The surface that the binder covers is a mostly helical face of a type II toxin-antitoxin system VapC family toxin from Candidatus Methanoperedenaceae, where aromatic and aliphatic side chains lie among charged and polar ones. The binder is a 67-residue minibinder that meets this face with two helices.

Target sequence: MTESKKPGSKIILDTCVLLEYFLNSKKADEVEKLLNKIVSGELEGHISSSTITEITTIFIRENAENKIPEVLDFLKNSFLIIDTTPEIAFLAGTIKAKYQTREKGLSHVDAVICASAILFDCTIVTYDSEFDRVSEVIIKRPQNIK

Starting binder sequence: MARRRNGELTPEERERAAILASQARMFTFMLRQFLRSGEPRPDSAERVRRYLELIRELIDEIEEVIA

Backbone model:
Amino acid sequence: MTESKKPGSKIILDTCVLLEYFLNSKKADEVEKLLNKIVSGELEGHISSSTITEITTIFIRENAENKIPEVLDFLKNSFLIIDTTPEIAFLAGTIKAKYQTREKGLSHVDAVICASAILFDCTIVTYDSEFDRVSEVIIKRPQNIK
Amino acid sequence: MARRRNGELTPEERERAAILASQARMFTFMLRQFLRSGEPRPDSAERVRRYLELIRELIDEIEEVIA
Repeated sequence: MTESKKPGSKIILDTCVLLEYFLNSKKADEVEKLLNKIVSGELEGHISSSTITEITTIFIRENAENKIPEVLDFLKNSFLIIDTTPEIAFLAGTIKAKYQTREKGLSHVDAVICASAILFDCTIVTYDSEFDRVSEVIIKRPQNIK
Repeated sequence: MARRRNGELTPEERERAAILASQARMFTFMLRQFLRSGEPRPDSAERVRRYLELIRELIDEIEEVIA
């Protein structure tokens, strides 16, 4: 028996991956390789609508509001955007409660990304180790994508 | 006041310039993807000019860092 399909071809990006591309010259090459696979259709790329919130916030805080229209256009044309429906919000709350400890907790956005990944059968691509605690999801680092 | 070193960038200047260069690379990638998509739209030249304007702005910012 051979693998006739590529498990993990559906991915959801954590915001930090896109930010590493924008802000960190060391990681730009590996993130761009990932983005090339998404724009070519080799990988089915998803982002949460919450990622748009985060990118918008950061660009405005950095006095880069004029760059937002082009970034948003690229994201809309390259990714399937997952809205936070009531179903995703409920599951996100369940995950957040399950993995909340006194010392550590998933952010609301991280929990929404986890819930989205579960419902859309996506692998989460992130540099953030906080996702490693969530047993319901599959995690890969950008450098480990083929 | 302390005079600027003879053409050598400070660590802060190097980091700022590298971040700006990474942003210029990003918009160049996005421009290339827009052009490759082949979307026939009447505003295509305007969109290309917008990408070029952003890239030009980033180049100007790098020049200011090293001035």

All structures and binding effects here are computed predictions, and experiments might show something different. Each candidate is made from the running best and compared with it, and changes always refer to binder positions.

The first candidate is R25E+Y51L. Arg25, on helix 1, rests against target Ala28 and forms salt bridges with Asp29 and Glu32, while Tyr51, on helix 2, lies against target Glu70. The pair is expected to hurt binding greatly, and no reliable bound arrangement emerges. A glutamate facing acidic residues may be repelled, but its effect cannot be separated from that of Y51L.

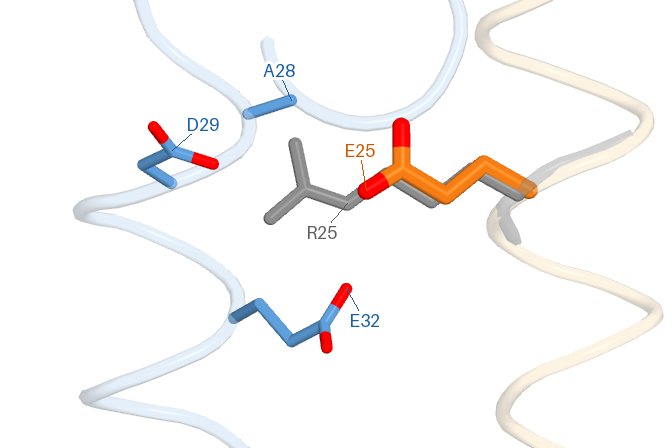
R25E is laid onto the earlier design's pose beside target Ala28, Asp29 and Glu32, with the old side chain gray, the new one orange and target residues blue. In every panel, a dashed line is a polar contact in that particular model; the discussion ignores those that don't recur across predictions.

In Q33H+R50G, the helix 1 residue Gln33 starts out against target Val39 and Phe74. Arg50, on helix 2, pairs with target Glu70 and hydrogen bonds to the backbone of Asn66. These changes are expected to help, and both are carried forward. His33 keeps the glutamine's contacts and adds a hydrogen bond to target Ser78. Gly50 only grazes target Glu70, which now pairs with binder Arg47. The histidine ring may suit this partly polar site while Arg47 compensates for the missing arginine.

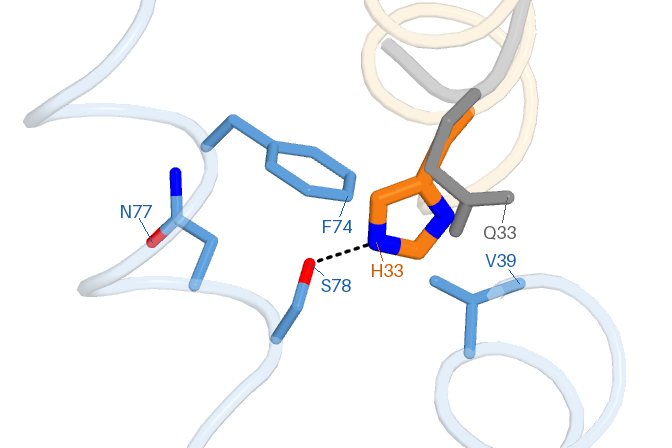
Q33H is shown with target Val39, Phe74, Asn77 and Ser78.

H33L+R41N replaces that histidine along with Arg41, a loop residue salt-bridged to target Asp73. The combination is expected to hurt. Leu33 still meets target Val39 and Phe74 but cannot hydrogen bond to Ser78, and Asn41 finds no lasting partner. Binder Arg25, Phe29 and Met30 also lose some packing. Either missing polar interaction could contribute to the decline.

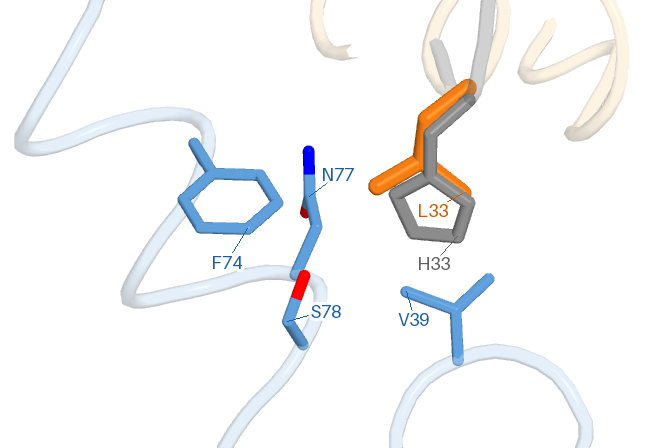
H33L is shown with target Val39, Phe74, Asn77 and Ser78.

R47M+Y51L+L54Q+L58A alters helix 2. Arg47 pairs with target Glu70 and Asp73, and Tyr51 lies against target Glu70 and bonds to its backbone. Leu54 touches target Asn66, Lys67 and Glu70, and Leu58 brushes target Lys67. Binding is expected to stay about the same, so the running best is retained. Met47 and Leu51 preserve packing without the polar bonds, and Ala58 loses contact. Gln54 hydrogen bonds to target Lys67, Glu70 and the Asn66 backbone, and binder Glu57 gains a salt bridge to target Lys67. Gains and losses plausibly cancel.

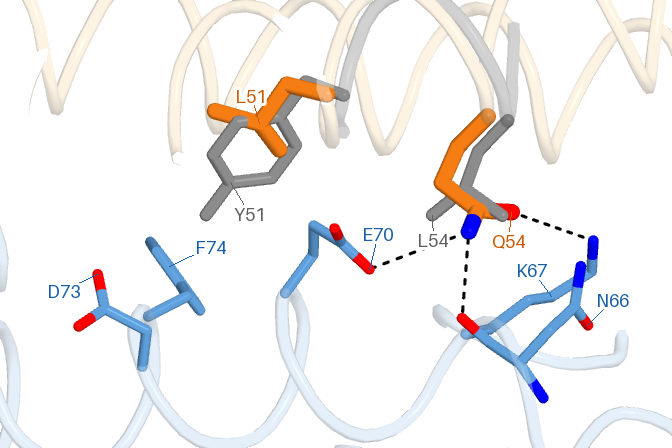
L54Q and Y51L appear with target Asn66, Lys67, Glu70, Asp73 and Phe74.

The next candidate is F29P+E57D. Phe29, on helix 1, sits among target Glu32, Leu35, Asn36, Val39 and Phe74, and Glu57, on helix 2, hydrogen bonds to target Asn66. The changes are expected to hurt severely, leaving the binder's placement uncertain. Proline is the likelier cause, since it removes a well-packed ring and tends to disrupt helices.

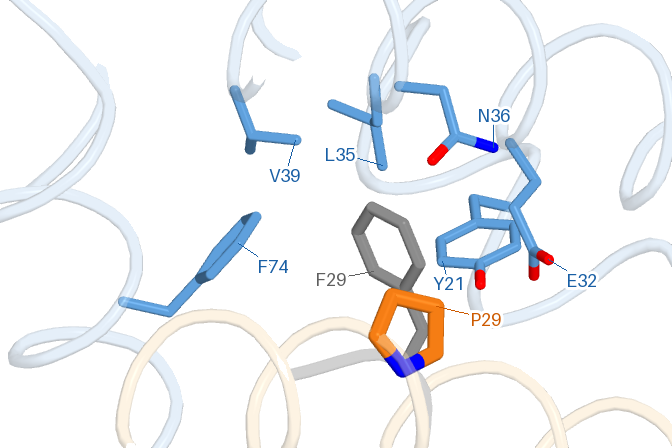
F29P is laid onto the earlier design's pose among target Tyr21, Glu32, Leu35, Asn36, Val39 and Phe74.

A18I+F27L falls on helix 1, where Ala18 just reaches target Ser25 and Phe27 lies against target Lys67 and Val71. This is expected to hurt. Ile18 remains a marginal contact, and Leu27 touches target Lys67 but no longer Val71, which suggests that the aromatic ring's reach is useful.

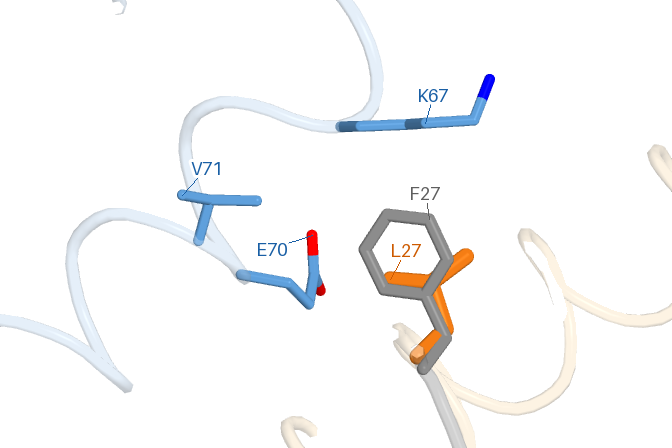
F27L is shown with target Lys67, Glu70 and Val71.

Q23W+R41K+G50Y+E57N replaces light contacts, those of Gln23 on helix 1 with target Phe22 and Lys67 and of Gly50 with target Glu70, as well as the partners of target Asp73 and Asn66. Together the changes are expected to hurt. Trp23 bonds to the backbone of target Phe22 and spreads over Glu62, Ala64 and Lys67, while Tyr50 bonds to target Glu70. However, Lys41 and Asn57 disengage, and binder Tyr51 loses its hydrogen bond. The added packing apparently fails to repay these polar losses.

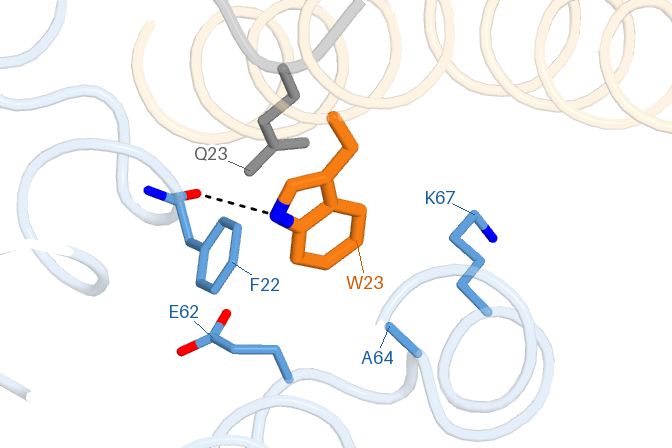
Q23W is shown with target Phe22, Glu62, Ala64 and Lys67.

M26V+F29L shrinks two helix 1 side chains: Met26, which rests on target Tyr21 and Phe22, and Phe29, seated near target Leu35 and Phe74. It is expected to hurt greatly, and no dependable complex is predicted. Leucine may fill the ring's site poorly, and β-branched valine is less favorable in a helix than methionine.

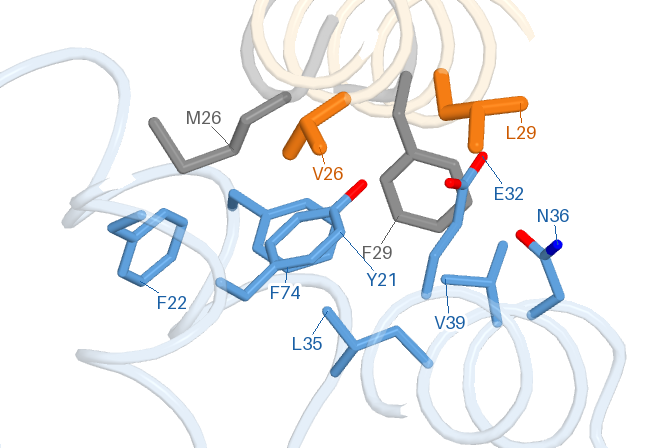
F29L and M26V appear with target Tyr21, Phe22, Glu32, Leu35, Asn36, Val39 and Phe74.

Q23F+F29I+H33Q+Y51N changes Gln23 near target Phe22, the Phe29 and His33 rings over target Val39 and Phe74, and Tyr51 beside target Glu70. The set is expected to hurt badly. Without a trustworthy bound structure the cause is unclear, although removing neighboring rings from the same hydrophobic patch is a plausible one.

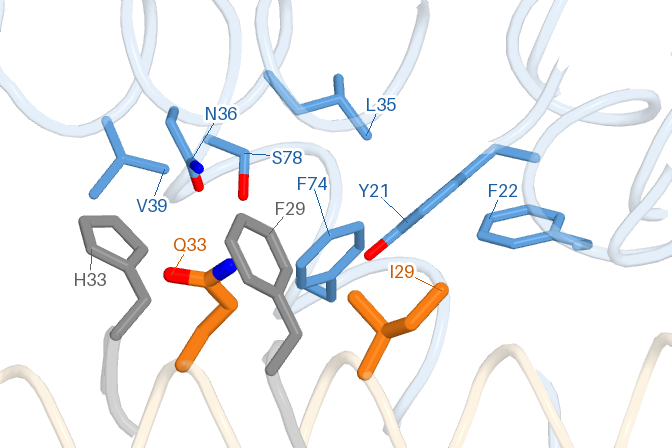
F29I and H33Q appear with target Tyr21, Phe22, Leu35, Asn36, Val39, Phe74 and Ser78.

With M26R+F29W+L54F+L58F, larger residues replace Met26 on target Tyr21 and Phe22, Phe29 near target Leu35, and the helix 2 leucines near target Lys67. These are expected to hurt severely, and the binder cannot be placed with confidence. Crowding, or a charge buried against the target's rings, could be responsible.

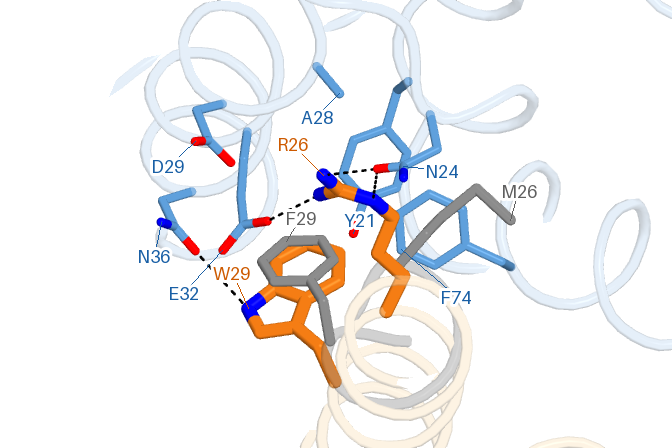
F29W and M26R appear with target Tyr21, Asn24, Ala28, Asp29, Glu32, Asn36 and Phe74.

F34R+R41G+R47K+Y51H involves the target's acidic Glu70 and Asp73. Phe34, on helix 1, skims the aspartate, Arg41 pairs with it, Arg47 pairs with both, and Tyr51 bonds to the glutamate's backbone. The changes are expected to hurt. Arg34 forms a salt bridge to target Asp73, but Gly41 and Lys47 make no stable contact, and His51 keeps only packing. The new bridge seems an inadequate substitute for the old network.

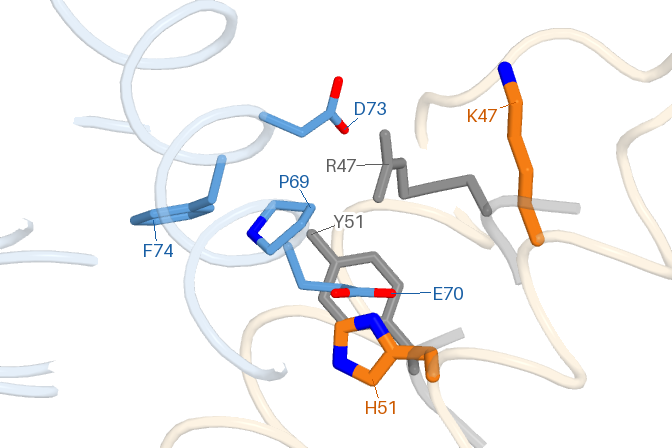
Y51H and R47K appear with target Pro69, Glu70, Asp73 and Phe74.

In M26A+E39V, Met26 again starts against target Tyr21 and Phe22, whereas the binder's loop residue Glu39 has no persistent contact. The pair is expected to help and joins the running best. Ala26 touches only target Tyr21, the new loop valine stays unengaged, and binder Met30 loses contact with target Val71. These contacts do not explain the gain, though alanine's preference for helices may contribute.

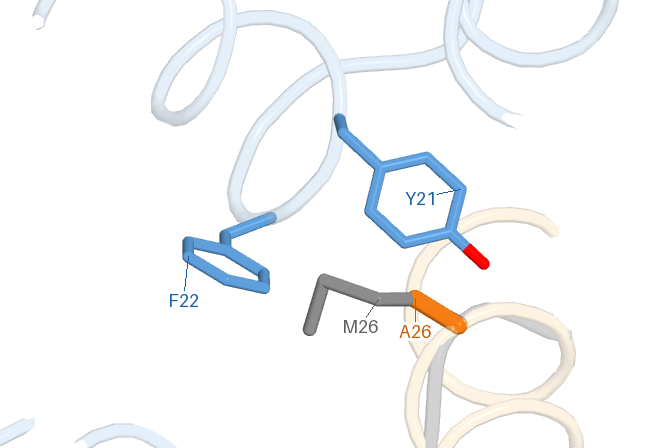
M26A is shown with target Tyr21 and Phe22.

R5E+A17V+F34L+P40D lies largely outside the interface. Arg5 and Pro40 in loops and Ala17 on helix 1 have no regular partners, and Phe34 only skims target Asp73. The set is expected to help, and all four changes are kept. None of the new residues holds a target contact. Elsewhere, binder Met30 gains packing with target Tyr21 and binder Arg41 bonds to target Asn77, although binder Asp43 approaches the like-charged target Asp73 and binder Arg25 loses its salt bridges. The benefit may be indirect, through a shift in the loop or in helix seating.

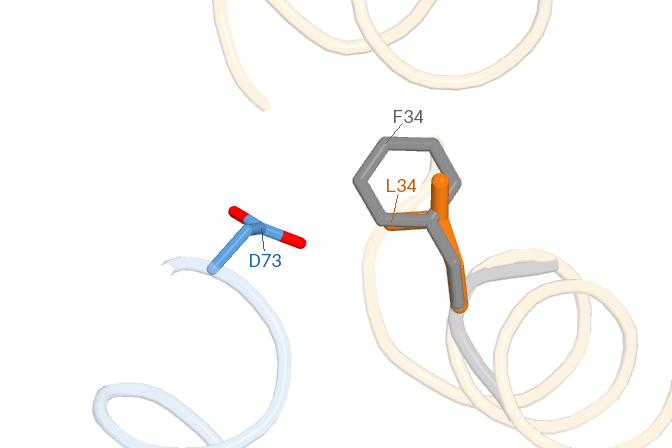
F34L is shown with target Asp73.

A18E+Y51W changes Ala18, marginally touching target Ser25, and Tyr51, packed and bonded to target Glu70. It is expected to hurt greatly. Glu18 now rests on target Ser25, and Trp51 meets target Glu70 without the hydrogen bond. Binder Arg25 regains its salt bridges, but Phe27, Phe29 and Met30 lose contact with target Glu70, Val39 and Tyr21, respectively. Since leucine also lacks that bond and is tolerated in one combination, tryptophan's bulk may be the problem, unsettling helix 1.

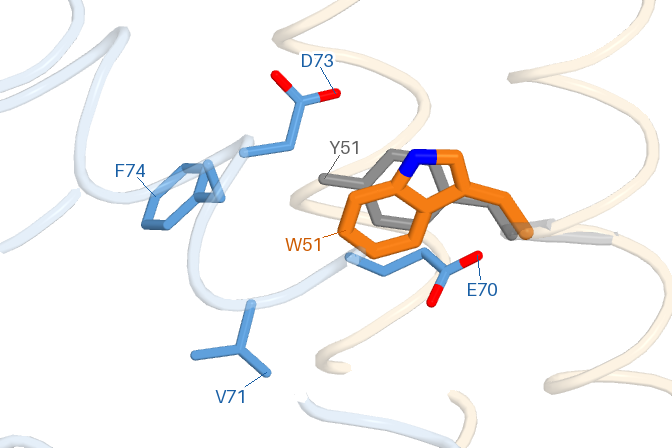
Y51W is shown with target Glu70, Val71, Asp73 and Phe74.

F29I+H33L+R41Y+L54I replaces the rings covering target Val39 and Phe74, the arginine holding target Asp73 and Asn77, and the leucine against target Asn66, Lys67 and Glu70. This candidate is expected to hurt binding severely and yields no credible docked arrangement. The result fits a need for Phe29, though the other changes could share the blame.

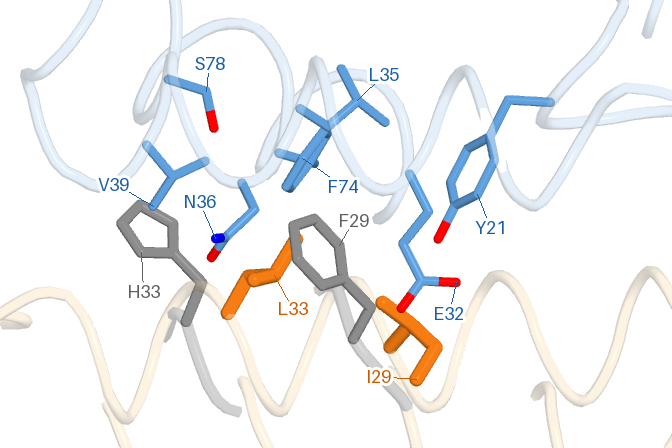
F29I and H33L appear with target Tyr21, Glu32, Leu35, Asn36, Val39, Phe74 and Ser78.

S22N+Y51S alters Ser22, on helix 1 against target Ser25, and Tyr51 at target Glu70. The pair is expected to hurt. Asn22 adds hydrogen bonds to the backbone of target Tyr21 and Asn24, but Ser51 scarcely reaches target Glu70. Binder Phe27 loses target Phe22, and binder Met30 trades target Tyr21 for Val71. Reduced packing probably outweighs the new bonds.

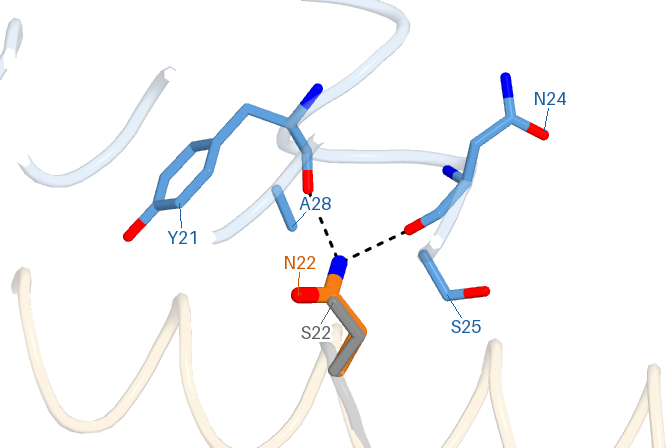
S22N is shown with target Tyr21, Asn24, Ser25 and Ala28.

The best design overall carries R5E+A17V+M26A+Q33H+F34L+E39V+P40D+R50G. Relative to the start, these changes are expected to help greatly, and the interface is predicted with confidence.

Final binder sequence: MARRENGELTPEERERVAILASQARAFTFMLRHLLRSGVDRPDSAERVRGYLELIRELIDEIEEVIA

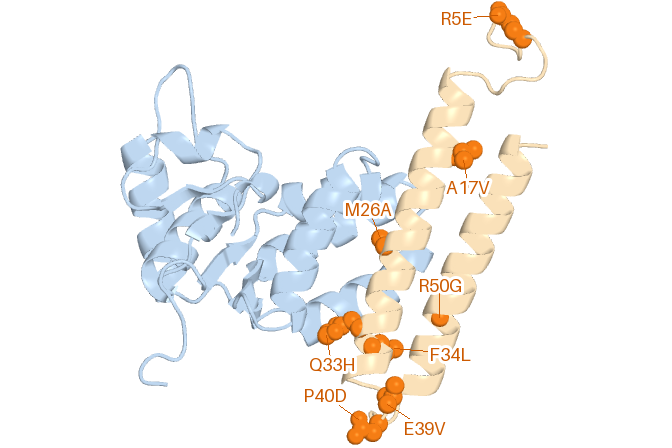
The final complex is shown with the target pale blue, the binder pale orange and side chains that differ from the start as orange spheres.

Against this target, the predictions favor a hydrophobic face on helix 1, with Phe27, Phe29 and Met30 covering target Tyr21, Phe22, Leu35, Val39, Val71 and Phe74. Every candidate lacking Phe29 fares far worse, although none changes it alone. Beside these residues, the favored binder has a small alanine at 26 and a histidine at 33 that combines packing with a hydrogen bond to target Ser78.

Around that core, the predictions favor binder Arg41 reaching target Asp73 and Asn77, a side chain of tyrosine's or perhaps leucine's character at binder position 51 against target Glu70, and binder Glu57 bonding to target Asn66. Binder positions 47 and 54 accept methionine and glutamine in one combination, and the salt bridges of Arg25 appear dispensable. The changes to avoid, as far as combined changes can show, are replacing Phe29 or Arg41, shrinking Phe27, placing tryptophan or a small polar residue at 51, and adding peripheral contacts at the expense of the central packing.